# Nanobody interface with bacterial N(4)-acetylcytidine amidohydrolase

Target sequence: MSQSEITFFQRFEADILLGKKTITIRDESEKDYVPNSVVQVSTYEEGRWFCELKIQSVNAIKFSELSDFHATQENMTLSELKDIIQDIYPNIEKLYVISYEFIG

Starting nanobody (VHH) sequence: QLQLVESGGGLVQAGGSMRLSCAASGFSNEDDMGWHRQAPGKQRELVAKIEDDETTYDDSVKGRFTISRDNTKNTVYLQMNSLKVEDTAVYYCAAAIAFGNKGKEYWGQGTQVTVSS

Modelled complex:
């Protein structure tokens, strides 16, 4: 079965609703989203539903292939992005870029 | 790289004032920041924090301590006035970041504040 739910920390809600944050970068445990499917979005902290997103793509990327585009979408410099990813996902080499569109 | 470095601690007489600084390399203005303290034999406790531009204080320091942030210097401050002997503790700067649905807390190594009677 495909995943139909996704969570974010609450601080990302506003940027998602405004269309400013259109990707999320996850590890292998969250790779099983289906392009063109709709997912229900909730805050991680409280489980509060706040929107629906339409999944556009799920692409594997090497850690070494992270670029300014990914960093801009995460509102940080590339150096900061690489640092936080290594802190959150120690020794990770393969990530999944999930692209989505806010639909309601 | 993400790093927190505290400074400004030391010895002060009761009733005095002291300002702690936390250099917050690699953090943004949108990251949650705060100060905690740990007195000898006690658990670490929150002193003050800034979240989404709102400040929160422990009841024991309200009206005496002020947390502030200088975005041009990537620095968070704790102004401590009317200090009491019971304010003696190691003070830690803390920050919380989030990435997707994962979060991580960062801590400085601490700075000692000793209030003498």
């Amino acid at each position: 079965m495909s995943q139909s739910e996704i969570t974010f920390f609450q601080r990302f809600e506003a940027d998602i609703l405004l269309g400013k944050k259109t990707i999320t970068i996850r590890d292998e445990s969250e790779k099983d989203y289906v392009p063109n499917s709709v997912v229900q979005v909730s805050t991680y902290e409280e489980g509060r539903w706040f929107c629906e997103l339409k999944i556009q793509s799920v692409n594997a990327i090497k850690f070494s292939e992270l670029s300014d585009f990914h960093a801009t979408q995460e509102n940080m410099t590339l150096s900061e992005l690489k640092d936080i990813i290594q802190d959150i996902y120690p020794n990770i080499e393969k990530l999944y870029v999930i692209s989505y569109e806010f639909i309601g | 790289q993400l790093q927190l470095v505290e400074s400004g601690g030391g010895l002060v007489q009761a009733g005095g004032s002291m300002r702690l600084s936390c250099a917050a390399s690699g953090f943004s203005n949108e990251d949650d920041m705060g100060w905690h303290r740990q007195a000898p034999g006690k658990q670490r406790e929150l002193v003050a924090k800034i979240e989404d531009d709102e400040t929160t204080y422990d009841d024991s320091v309200k009206g005496r301590f002020t947390i502030s942030r200088d975005n041009t210097k990537n620095t968070v401050y704790l102004q401590m006035n009317s200090l009491k002997v019971e304010d003696t503790a190691v003070y830690y700067c803390a920050a919380a970041i989030a990435f997707g649905n994962k979060g991580k807390e960062y801590w400085g190594q601490g700075t000692q504040v000793t209030v003498s009677s």

The site combines target strand and loop residues around T7–F9 and K21–E30 with helical surfaces bearing R11, E74 and E80–I88. The binder engages it mainly through CDR3. Binder F99 sits among target I25, E74, L81, I84, I85 and Y89, while N101 hydrogen bonds to target T7 and E30. From CDR1, D31 and D32 form salt bridges with target R11.

All structures and binding effects here are computed, so experiments might show something different. Numbering is sequential along each chain, with no antibody scheme, and residues belong to the binder unless marked as the target's. Each design is compared with its parent, the best design up to that point.

## CDR3 against the target strands

The I97Y+G100Y design is predicted to be a far worse binder than the parent. In the parent, I97 rests on target I84 and G100 makes a backbone-to-backbone hydrogen bond with target F9. The mutant has no reliable pose to inspect. The tyrosines may crowd the loop, but neither can be blamed individually.

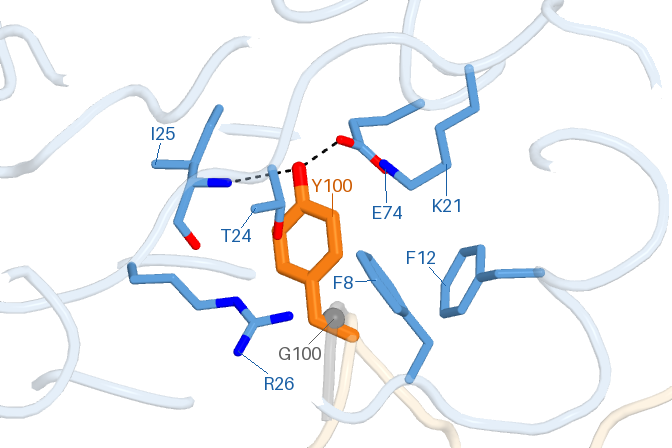
G100Y near target F8, K21, T24 and E74, with the old residue in gray, the new in orange and target residues in blue. Here and below, any dashes link polar atoms that lie close in one sampled model; the text follows the consensus of the predictions, so the two can differ.

For N101G, the predicted outcome is a large loss of affinity. Besides its hydrogen bonds, N101 packs against target T7 and Y44. Glycine removes that side chain and makes the backbone more flexible, and either effect could explain why no dependable pose emerges.

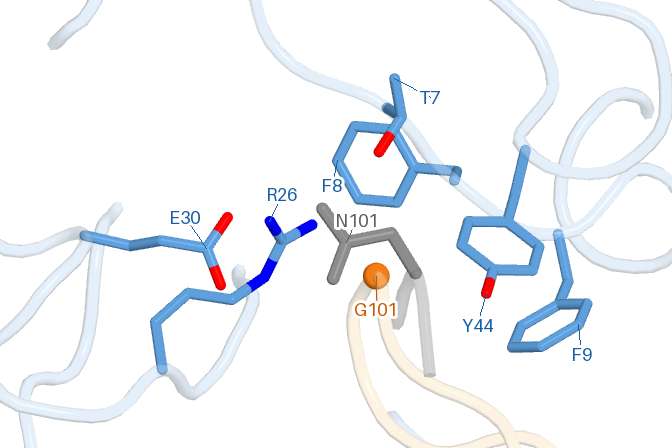
N101G beside target T7, E30 and Y44.

Where I97F+N101G is made, predicted affinity falls steeply. An aromatic ring replaces the isoleucine touching target I84, the N101 amide is again missing, and the binder's placement is uncertain. N101G fares very badly alone, so this shows only that I97F does not rescue it.

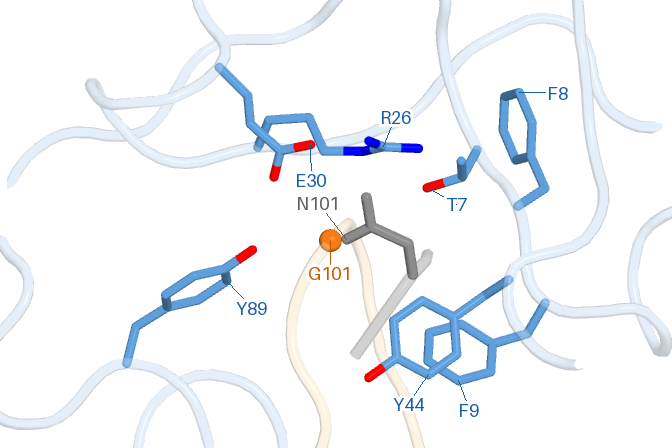
N101G in the I97F+N101G design, with target T7, E30, Y44 and Y89.

N29I+G100D, applied to the starting binder, yields a tighter predicted binder. Position 29 in CDR1 has no stable target contact before or after. D100 keeps the backbone bond to target F9 and adds a salt bridge to target K21. It also packs against target F8 and T24, hydrogen bonds to target T24 and the target I25 backbone, and bonds through its own backbone to target E74.

This polar network plausibly outweighs the nearby negative charge of target E74, although neither mutation is tested alone. Elsewhere, L2 gains contact with target D83, and F27 and S28 with target E80, while A98 loses target F12 and F99 loses target I25 and Y89. Both mutations carry forward.

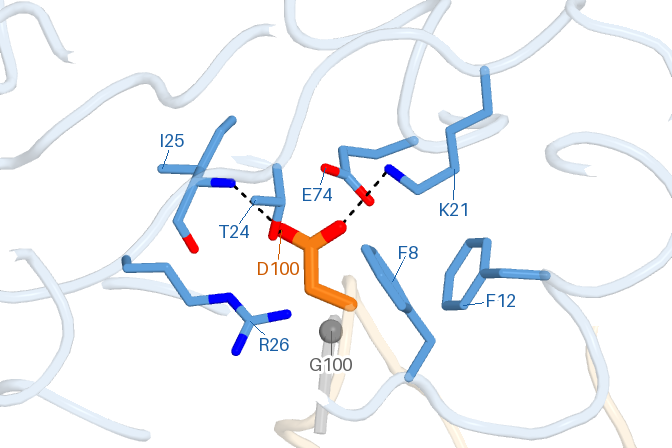
G100D among target F8, K21, T24, I25 and E74.

## The flanks of CDR3

For K104A, predicted affinity is similar to the parent's. In this parent K104 only grazes target I84 and D87, and alanine just brushes target I88. N101 loses its bond to target T7 and its packing on target Y44, perhaps offset by A98 regaining target F12 and F99 regaining target I25. The mutation is not kept.

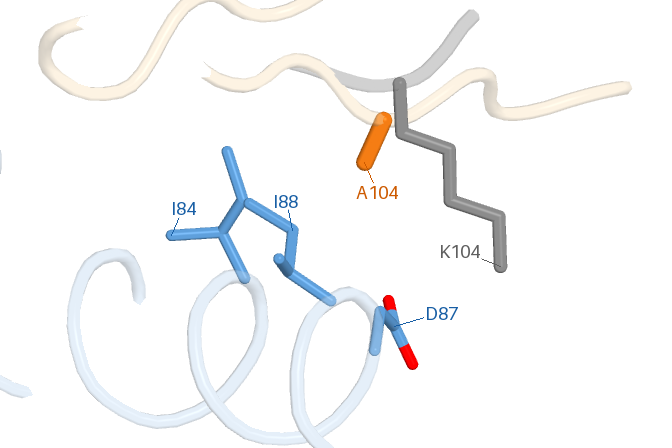
K104A facing target I84, D87 and I88.

The N101D design and the parent are predicted to bind about equally. Aspartate keeps the hydrogen bond to target T7, lies against target T7, F8 and Y44, and forms a salt bridge with target R26. However, the bond to target E30 gives way to a like-charge pairing, and K102 now sits near the positive target R26. Gains and costs appear to cancel, and N101 stays.

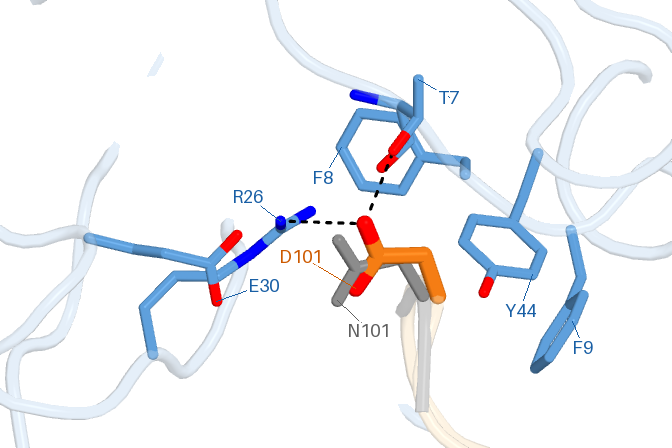
N101D with target T7, R26, E30 and Y44.

The I97V design is predicted to be a better binder than the parent. Valine is one carbon smaller, yet it keeps the contact with target I84 and adds target E80. In CDR1, binder E30 comes to rest on target N75, while F27 leaves target E80 and D31 approaches that residue's like charge. The shorter branched side chain may let both loops settle more comfortably. The parent is now N29I+I97V+G100D.

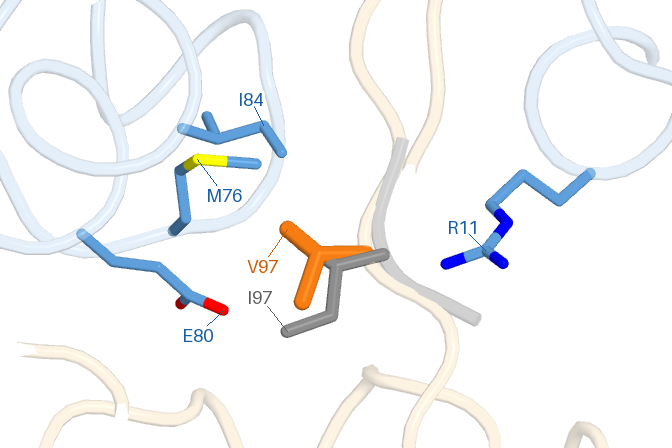
I97V near target R11, M76, E80 and I84.

## The charged rim and the hydrophobic pocket

For D32S+K102R, the prediction is a large loss of affinity. Serine gives up the D32 salt bridge with target R11 and finds no lasting replacement. Arginine retains the K102 salt bridge with target E30 and adds packing and a hydrogen bond with target Y89. The lost bridge is a likely cost, but the mutations are not separated, and V97 also parts from target E80.

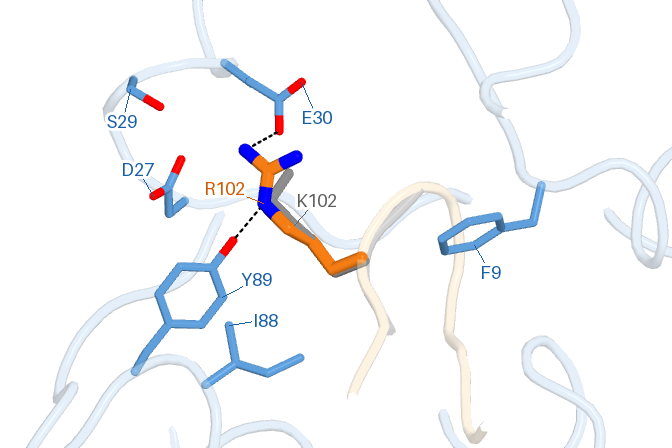
K102R with target E30, I88 and Y89.

With F99I, modelled affinity drops. The parent's phenylalanine touches target E74, L81, I84, I85 and I88. Isoleucine picks up target M76 but loses target L81 and I84, and the D100 backbone no longer bonds to target E74. Hydrophobicity alone seems insufficient in a pocket that suits the reach of a flat ring.

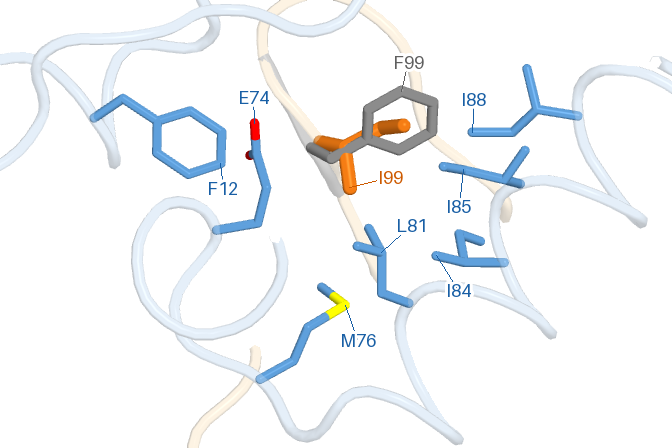
F99I among target M76, L81, I84, I85 and I88.

## Either side of the CDR3 tip

N101D+K104A yields a looser predicted binder. D101 again trades the hydrogen bond with target E30 for a salt bridge with target R26, with the same like-charge pairings. A104 packs against target I84, which lysine only skims, while V97 loses target E80 and binder E30 loses target N75. Each mutation is neutral on the earlier I97 parent, but those results need not transfer to this one.

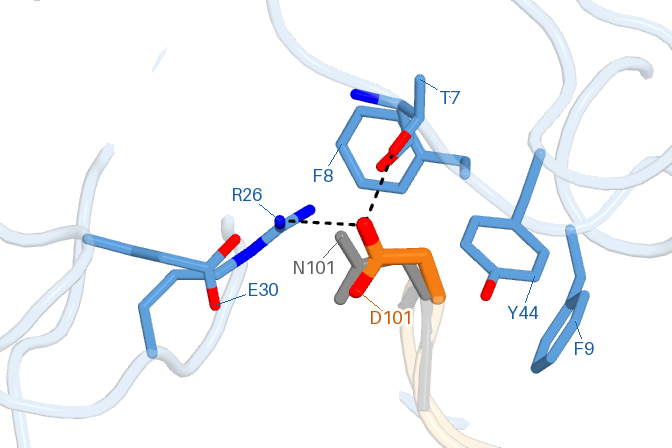
N101D in the N101D+K104A design, with target T7, R26, E30 and Y44.

For N101D alone, expected affinity is similar to that of the V97 parent. Attraction to target R26 again appears to balance the lost hydrogen bond and new repulsion at target E30. Here V97 and binder E30 keep their contacts, pointing to K104A as the source of the preceding loss. The parent is unchanged.

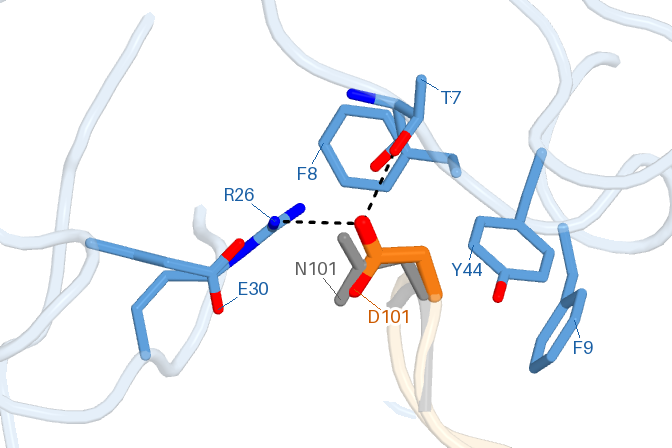
N101D near target T7, F8, R26 and E30.

Against the parent, the V97N design is predicted to bind far more weakly. Asparagine still touches target I84 but loses target E80. The A96 backbone bond to target R11 also goes, as does the contact of binder E30 with target N75. An amide is probably a poor substitute for a nonpolar side chain against this helix.

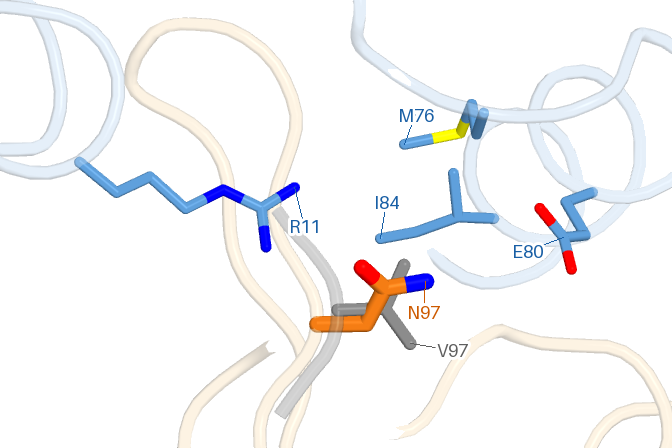
V97N beside target R11, E80 and I84.

The N101H design is a much worse predicted binder than the parent. Histidine keeps a hydrogen bond to target E30 and packs against target F8, R26, E30 and Y44, but loses target T7. Farther away, V97 leaves target E80 and binder E30 leaves target N75, suggesting that the larger ring shifts how the loops sit.

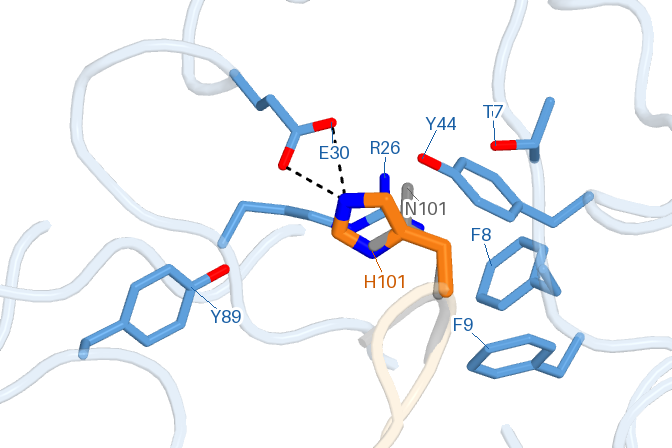
N101H among target T7, F8, R26, E30 and Y44.

## Around target R11 and the I84–I88 helix face

For A98V+K104A, the predicted outcome is a loss of affinity. V98 extends the alanine's contact with target F9 to target R11 and F12, but the A96 backbone bond to target R11 disappears. Position 104 swaps glancing contact with target I84 and D87 for an equally faint one with target I88. This pair does not reveal what A98V does alone.

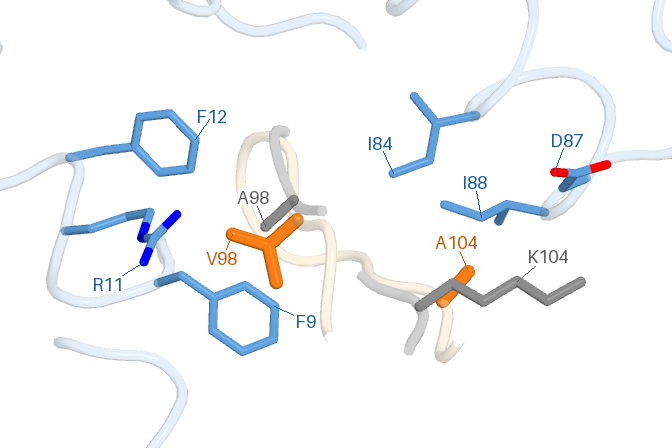
A98V+K104A with target F9, R11, F12, I84, D87 and I88.

Where D52L+A98V is made, computed affinity falls. D52 in CDR2 has no persistent target contact, whereas leucine leans on target R11, and V98 again spreads from target F9 onto target R11 and F12. Meanwhile L2 loses target D83 and binder E30 loses target N75. Added bulk around target R11 may displace the binder, though each mutation's share is unknown.

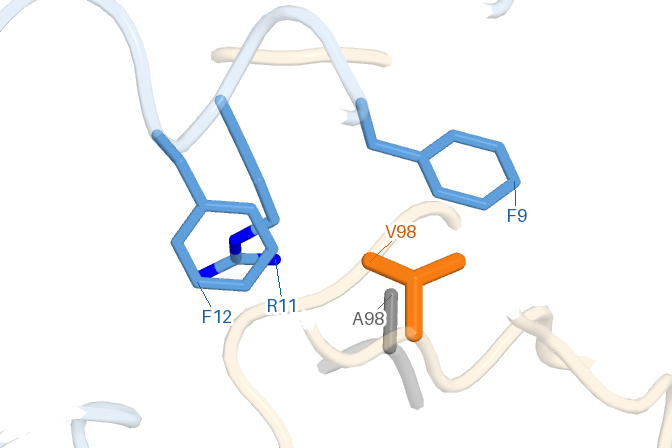
A98V against target F9, R11 and F12.

K104A, applied alone to the V97 parent, yields a far looser predicted binder. Lysine's light contact with target I84 and D87 vanishes, which hardly explains so large an effect. The other losses are remote: the backbone bonds from S28 to target E80 and from A96 to target R11, and the packing of binder E30 on target N75. K104 may support this parent's pose indirectly, but it is unclear why the double mutants containing K104A suffer less.

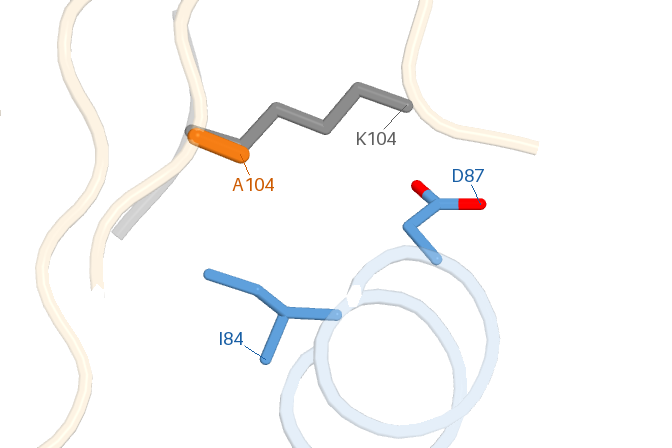
K104A beside target I84 and D87.

## The whole interface

The best design is N29I+I97V+G100D. It is predicted to bind far better than the starting nanobody, and its interface is modelled with confidence.

Final sequence: QLQLVESGGGLVQAGGSMRLSCAASGFSIEDDMGWHRQAPGKQRELVAKIEDDETTYDDSVKGRFTISRDNTKNTVYLQMNSLKVEDTAVYYCAAAVAFDNKGKEYWGQGTQVTVSS

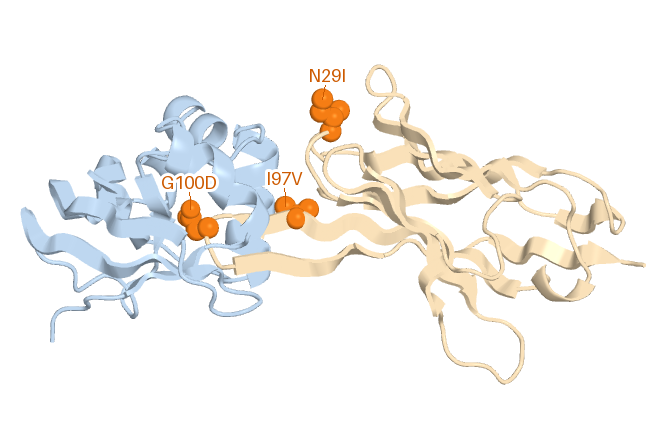
The final complex, with the target in pale blue, the binder in pale orange and the side chains changed by N29I+I97V+G100D as orange spheres.

The predictions favor an interface carried by CDR3 positions 97–102. Position 97 suits a compact nonpolar side chain, with valine against target E80 and I84, and position 99 suits phenylalanine in the hydrophobic pocket. Aspartate at 100, introduced together with N29I, complements target K21 and T24. Position 101 takes a small polar residue, asparagine or aspartate, able to bond to target T7. Around this core, the best design pairs D32 with target R11, K102 with target E30 and Y106 with target D87.

The predictions disfavor asparagine at 97, isoleucine at 99, and glycine or histidine at 101. Aromatics at 97 or 100, valine at 98, D52L and D32S+K102R are suspect on the evidence of double mutants only. With V97 in place, the predictions also favor keeping K104, however little it appears to touch the target.